Mutating a minibinder against an avidin family protein

The target is an avidin family protein from Rhodobacterales, possibly one domain of it: MNLPTIKAALAVIACLGLWTLDATAEGPTSTQWEAETHDPDRFAGSVIVTEDGDARTLSYSFVFDSQILSTNHLKPATLEALGAACWRANVTGDFLQGVAETMEVQFCERDDHAYWTLLDGRGGAVRLPNWVRFAQ

The starting design is a minibinder of 64 residues: MRLLSKGKYRDKDGNIWFIQVLKLRDTDKVVLMMFNLTTGESSIEVVKEKDADAYLKKHFELIQ

Predicted structure:
Amino acid sequence: MNLPTIKAALAVIACLGLWTLDATAEGPTSTQWEAETHDPDRFAGSVIVTEDGDARTLSYSFVFDSQILSTNHLKPATLEALGAACWRANVTGDFLQGVAETMEVQFCERDDHAYWTLLDGRGGAVRLPNWVRFAQ
Amino acid sequence: MRLLSKGKYRDKDGNIWFIQVLKLRDTDKVVLMMFNLTTGESSIEVVKEKDADAYLKKHFELIQ
């Protein structure tokens, strides 16, 4: 009995499985949401929603007044479903000063727009927007 | 600010990034809003506009 033949058969199955899975498998998908603003010279922002199996996460970056920067630098926020195409996430505010404060955001998708709302409205204190409408 | 470009990039570790380049009005600078789609990490870099292409080529390979 030749064990190399068995290993070769398993390797062929794995290669065919990888080829087939890569062609039809669902990997992580991302949706890019860009902030709408009446003053693009002073505000810009993006949210990336990533879906990977059952996991849904949110990454963000915001620029205020050309100098104030806010991003989820360390880890994306986990989106927990609230129903009706709304999710809740905990995001961390001002990481640049070494002091982080966690805020709760609601993120809702409505057709080709999305909405970011900080639930306690303290975005100015943590360098996050209180409310943003996004387009895809 | 004005969006100058956006695209997907691969870094040297094989991670896939989405990067937007925004011009800061009345300056010689751009903001690179960089999202690591592989890990979910994000960062912001501010560089001179003339140095943006060199920065991107140093760390990334454009794929889309």

The site is a stretch of target strands and their neighboring loops. In the middle, binder Met33 and Phe35 lie on a surface rich in small target residues, including Gly45, Ser46, Ser59 and Ser61. Binder Gln20 reaches the target's acidic Glu34, while binder Met1 and Arg25 meet the target loop carrying Asp41. The binder's fourth strand runs past target Thr71, Asn72 and Leu74.

All structures and outcomes here are computed rather than measured, so experiments might tell a different story.

Round 1. Q: What happens with Leu24→Tyr in a binder loop and Ile44→Ser in the fourth strand?

A: The variant comes out behind the starting design in the prediction. Binder Leu24 originally rests against target Ser66, and Ile44 against target Ser61, Leu69 and Thr71. Serine probably gives up useful nonpolar contact, but the variant cannot be placed reliably, and either mutation could be responsible.

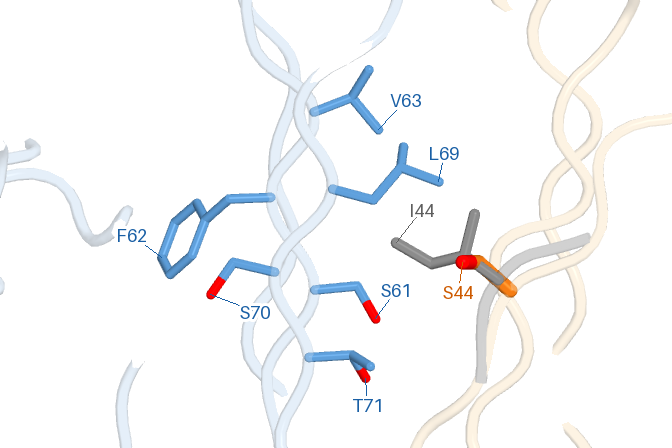
Ile44→Ser overlaid on the earlier pose near target Ser61, Leu69 and Thr71, with the old side chain gray, the new one orange and target residues blue. The close-ups each come from a single predicted structure, whose polar contacts are dashed; the description keeps to bonds found in a majority of the models.

Round 2. Q: How does the starting design respond to Leu22→Ile in the second strand and Leu37→Ala in a loop?

A: The modelled interaction gets much weaker. Binder Leu22 only grazes target Ala44, as Leu37 does target Ser30 and Ile48. Such light contacts do not explain so large a loss, and there is no dependable new pose to inspect.

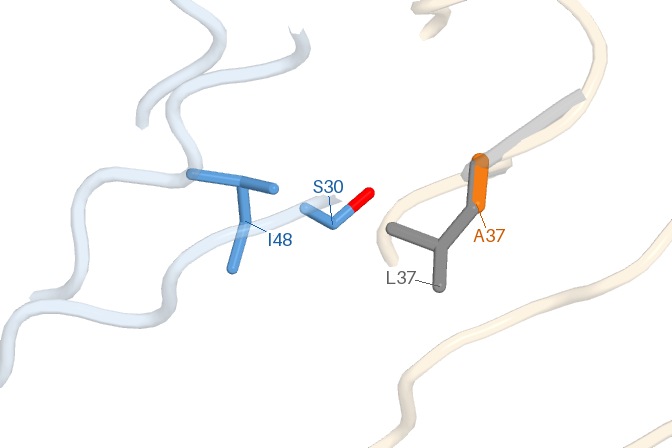
Leu37→Ala overlaid on the earlier pose, beside target Ser30 and Ile48.

Round 3. Q: What about Arg25→Lys in a loop, with Ser43→Glu and Ile44→Lys in the fourth strand?

A: This combination falls far behind in the prediction. Beforehand, binder Arg25 forms a salt bridge with target Asp41, Ser43 brushes target Thr71, and Ile44 sits against target Leu69 and its neighbors. Charged groups are costly to bury without partners, which may count against the strand mutations, though the new arrangement is uncertain.

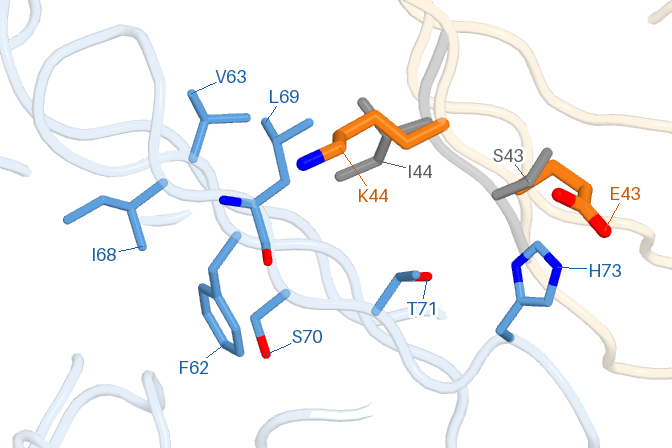
Ile44→Lys and Ser43→Glu overlaid on the earlier pose, near target Leu69, Thr71 and His73.

Round 4. Q: What follows from the loop mutations Arg25→Ile and Leu37→Ile?

A: A much weaker modelled interaction follows, so the starting design remains the best design so far. Isoleucine cannot replace binder Arg25 in its salt bridge to target Asp41, a plausible cost. Position 37 also changes shape beside target Ser30 and Ile48, and with no trustworthy pose its part is unclear.

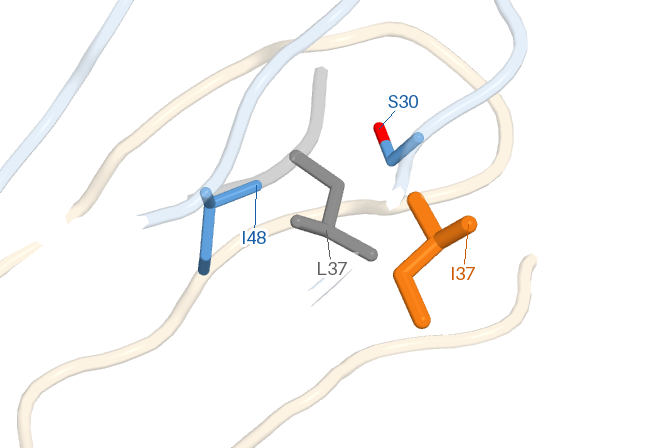
Leu37→Ile with target Ser30 and Ile48.

Round 5. Q: Suppose Met1→Pro at the binder's tip joins Phe18→His and Gln20→Lys in the second strand. Which way does it go?

A: It comes out ahead in the prediction and becomes the best design so far. Binder Lys20 keeps glutamine's hydrogen bond to target Ser46 and turns the one to target Glu34 into a salt bridge, while binder Lys6 loses its own bridge to that glutamate. His18 hydrogen bonds to target Gln32 but gives up phenylalanine's contact with target Ile48. Pro1 still touches target Arg42, Phe43 and Val63, without methionine's backbone hydrogen bonds to target Pro40 and Asp41. The pose also shifts: binder Ser42 gains a backbone hydrogen bond with target Leu74, and binder Arg25 leaves target Asp41 and nears the like charge of target Arg42. The new charge pair at position 20 is an attractive explanation, but no mutation is isolated.

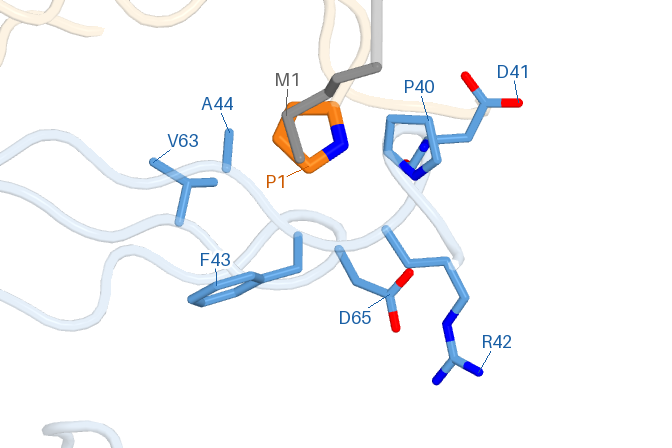
Met1→Pro with target Pro40, Asp41, Arg42, Phe43 and Val63.

Round 6. Q: On this new background, what do Lys20→Asn and Ile44→Leu do?

A: They make the modelled interaction weaker. The short, neutral Asn20 still hydrogen bonds to target Ser46 but loses the salt bridge to target Glu34. Leu44 keeps contact with target Ile68 and adds Thr71, yet the binder's fourth strand loses its backbone hydrogen bonds to target Asn72 and Leu74. Lost charge pairing and looser strand pairing could both contribute.

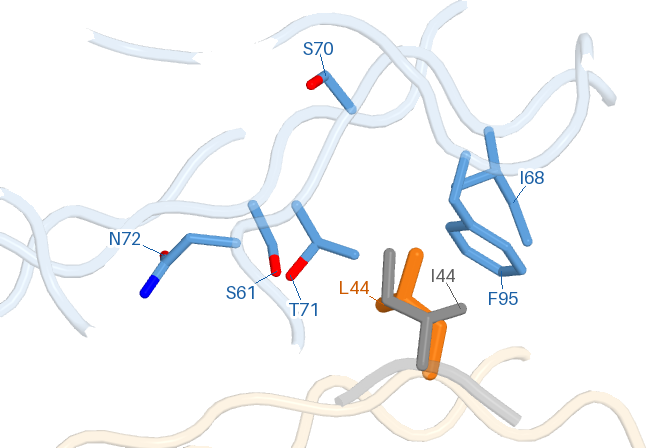
Ile44→Leu with target Ile68, Thr71 and Asn72.

Round 7. Q: How do Val31→His and Phe35→Met in the third strand fare alongside Glu41→Val in the fourth?

A: The prediction puts them far behind, with no reliable placement. Binder Val31 and Glu41 only skim the target beforehand, whereas Phe35 spreads over target Ser46, Ile48, Ser59, Tyr60 and Ser61. A flexible methionine may cover that patch less well than a flat ring.

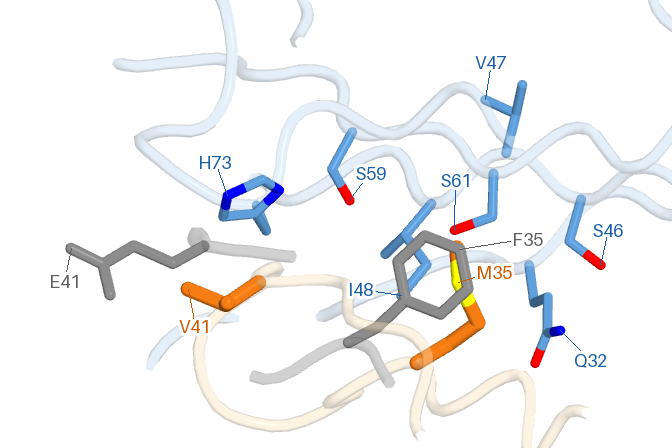
Phe35→Met and Glu41→Val with target Ser46, Ile48, Ser59, Ser61 and His73.

Round 8. Q: What is the effect of Leu22→Val in the second strand and Gly40→Ser in the fourth?

A: The modelled interaction becomes far weaker, and the pose is left in doubt. Binder Leu22 has only glancing contact with target Ala44 and Val63, while the Gly40 backbone hydrogen bonds to target Ser59. Glycine permits close approach and unusual backbone angles, so adding a side chain may disturb that bond.

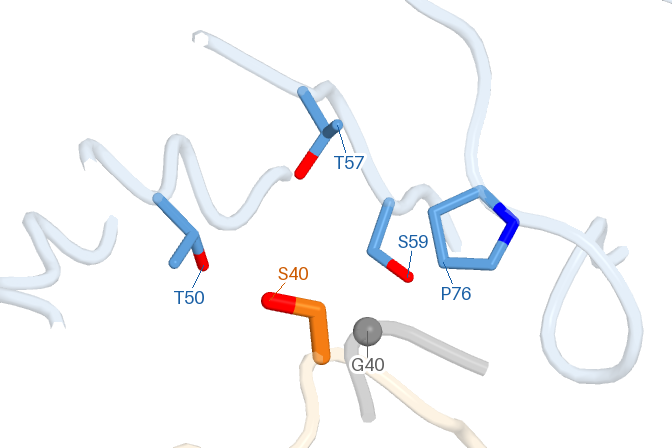
Gly40→Ser with target Thr50, Thr57, Ser59 and Pro76.

Round 9. Q: Where does Arg25→Met lead, combined with Met33→Gln and Phe35→Tyr in the third strand?

A: The design lands far behind in the prediction. Met25 removes the binder's positive charge near target Arg42, but cannot keep arginine's salt bridge to target Asp65. The other mutations add polar groups where Met33 lies on target Ser61, Phe62 and Val63 and where Phe35 covers the adjoining patch. Burying those groups may be costly, although no credible pose confirms it.

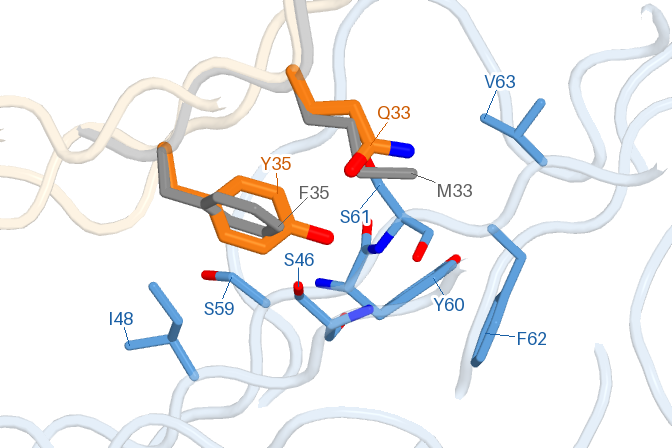
Phe35→Tyr and Met33→Gln overlaid on the earlier pose, near target Ile48, Ser59, Ser61 and Val63.

Round 10. Q: What comes of Pro1→Met at the tip together with Ser42→Thr in the fourth strand?

A: The modelled interaction gets much stronger, and both mutations are carried forward. Binder Met1 recovers a backbone hydrogen bond with target Pro40 and contact with target Ala44, and binder Arg25 bridges to target Asp41 again. Thr42 keeps the backbone bond to target Leu74, while adding contact with target Ser59 and a hydrogen bond to the backbone of target Tyr60. Threonine suits strands and offers a methyl group beside its hydroxyl, so either position may contribute.

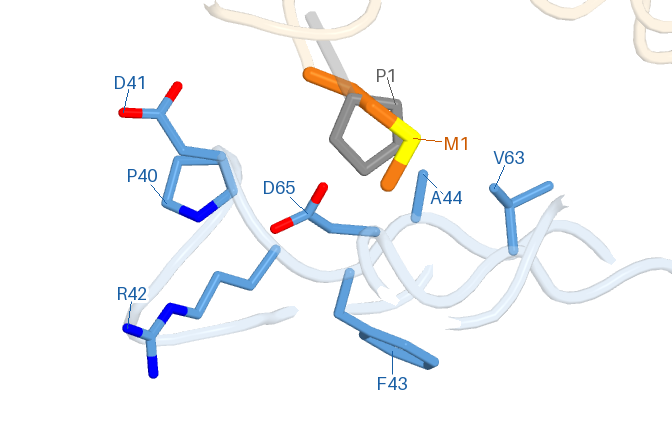
Pro1→Met with target Pro40, Arg42, Phe43, Ala44 and Val63.

Round 11. Q: What if Met33→Phe is paired with Glu41→Leu?

A: The pair comes out far behind the best design so far in the prediction. Binder Met33 fits against target Gly45, Ser61, Phe62 and Val63, while Glu41 just reaches target Leu74, Lys75 and Pro76. A rigid ring may not fit where methionine bends, and leucine removes a negative charge near that lysine. The new contacts cannot be determined.

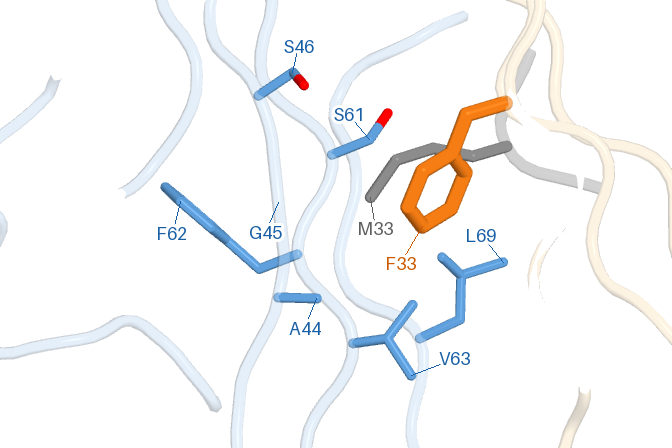
Met33→Phe with target Gly45, Ser61, Phe62 and Val63.

Round 12. Q: How does Phe35→Leu play out with Glu41→Lys and Glu45→Asn in the fourth strand?

A: The result is a far weaker modelled interaction, with no settled pose. Leucine offers less surface than binder Phe35 to the patch around target Ile48 and Ser59. Lys41 could repel target Lys75, and Asn45 replaces a glutamate that leans on target Thr71. Any of these might matter.

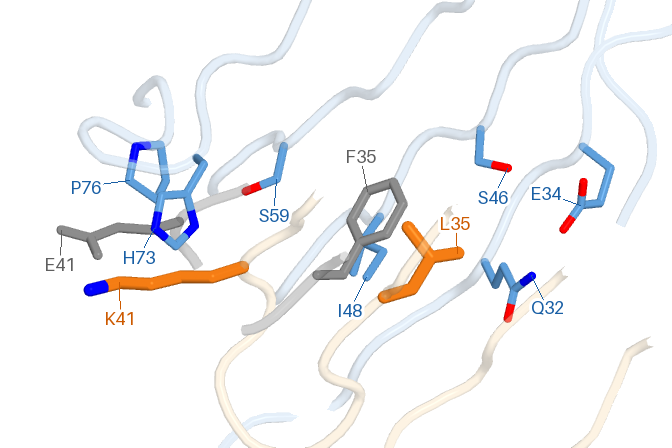
Phe35→Leu and Glu41→Lys with target Ser46, Ile48, Ser59, His73 and Pro76.

Round 13. Q: And Lys20→Arg together with Met33→Phe?

A: In the prediction, this variant ends up far behind, its placement uncertain. Arginine keeps the charge of binder Lys20 but may fit differently between target Glu34 and Ser46. Phe33 now features in two large losses, which suggests crowding near target Gly45 and Val63, though it appears alone in neither.

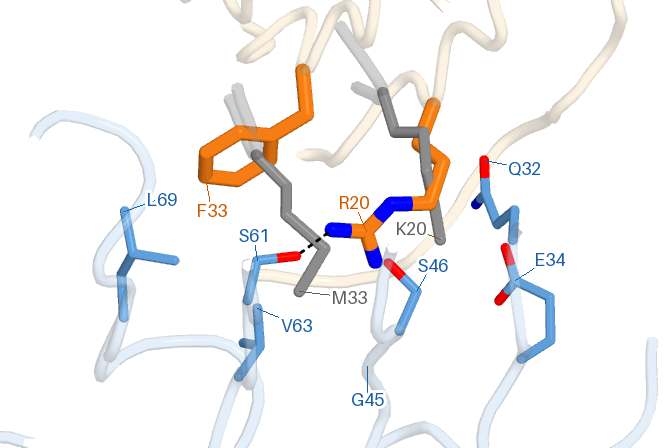
Met33→Phe and Lys20→Arg with target Glu34, Gly45, Ser46 and Val63.

Round 14. Q: What do His18→Phe and Arg25→Lys bring?

A: They come out ahead in the prediction, giving a new best design so far. Binder Phe18 rests against target Gln32 in place of histidine's hydrogen bond, and Lys25 preserves the salt bridge to target Asp41. Elsewhere, binder Glu41 gains a hydrogen bond and close contact with target His73, while binder Met33 leaves target Gly45. The credit cannot be divided, but the presence of Lys25 here suggests that the loss in round 3 stems from the strand mutations.

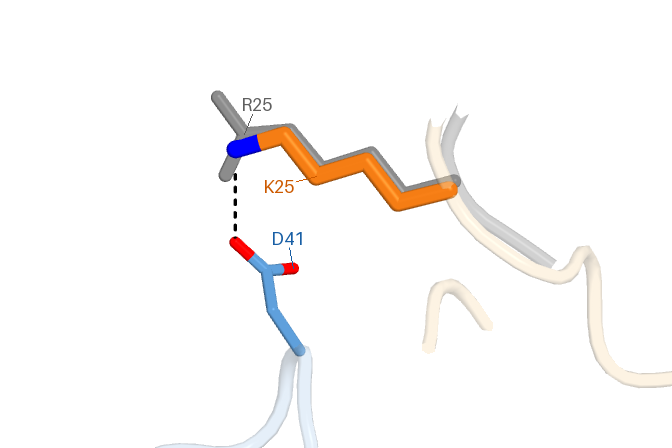
Arg25→Lys with target Asp41.

Round 15. Q: What happens when Phe18→Met accompanies the loop mutations Leu24→Phe and Leu37→Trp?

A: The modelled interaction gets weaker. Binder Phe24 gains contact with target Val63 and Ser66, and Trp37 with target Ser30 and Ile48, where the leucines do little. However, Met18 hardly reaches target Gln32, and binder Met1 loses its backbone bond to target Asp41 and its contact with target Arg42. The added bulk apparently does not repay these losses.

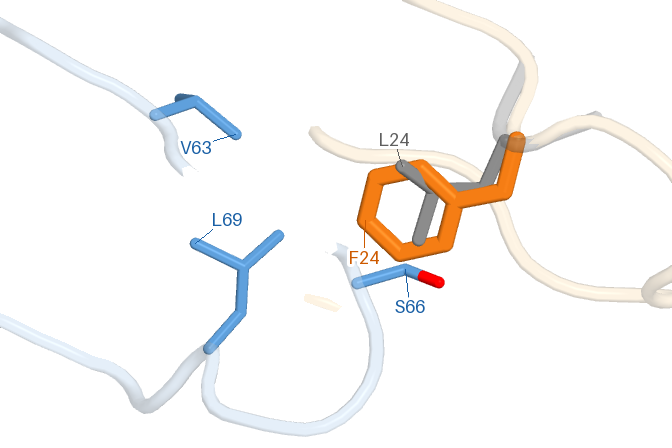
Leu24→Phe near target Val63, Ser66 and Leu69, with the old binder overlaid on the new pose.

Round 16. Q: How does the design take Phe18→His, Val31→Ala and Met33→Gln?

A: It drops far behind in the prediction. Binder His18 hydrogen bonds to target Gln32, and Gln33 to target Ser61. Yet the packing of Val31 and Met33 against target Val63 disappears, and binder Glu41 lets go of target His73. The new hydrogen bonds seem a poor exchange for nonpolar contact at the center.

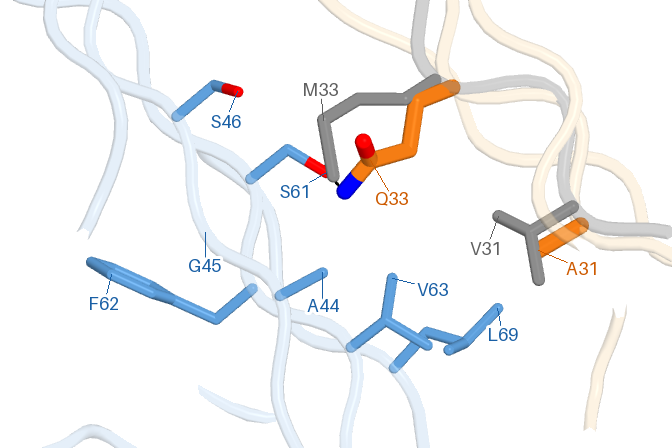
Met33→Gln and Val31→Ala with target Ser61, Val63 and Leu69.

The best design overall comes from round 14. It differs from the start by Gln20→Lys, Arg25→Lys and Ser42→Thr, and comes out far ahead of it in the prediction, with a confidently modelled interface.

Its sequence is: MRLLSKGKYRDKDGNIWFIKVLKLKDTDKVVLMMFNLTTGETSIEVVKEKDADAYLKKHFELIQ

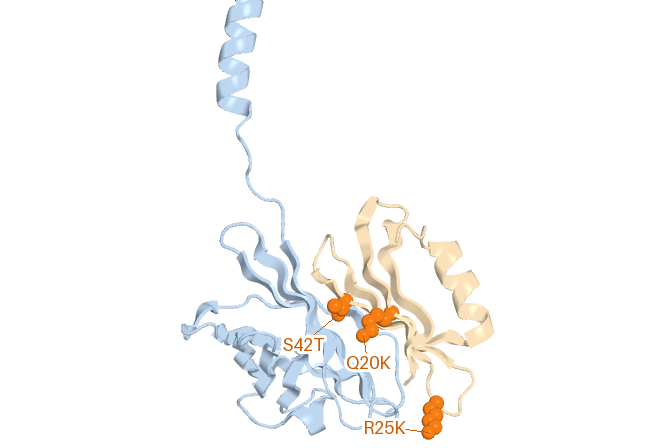
The final complex, with the target pale blue, the binder pale orange and the side chains that differ from the start as orange spheres.

So what does this target want from a binder? At the center, the predictions favor nonpolar side chains of a particular shape: Phe35 over target Ile48 and the nearby serines, and Met33 with Val31 against target Val63. Around them, they favor positive charges facing the target's acids, with Lys20 at target Glu34 and lysine or arginine at position 25 for target Asp41. Binder Met1 holds the target loop around Pro40, and a ring at position 18 meets target Gln32. Along the binder's fourth strand, they favor Gly40, Glu41, Thr42 and Ile44, which hydrogen bond to target Ser59, Tyr60 and the stretch from Asn72 to Leu74.

The predictions argue against polar or aromatic replacements for binder Met33, replacing Phe35, removing the charges at positions 20, 25 and 41, disturbing Gly40 or Ile44, and enlarging loop residues merely to add contact. Since every round changes several residues at once, these preferences are inferences from combinations.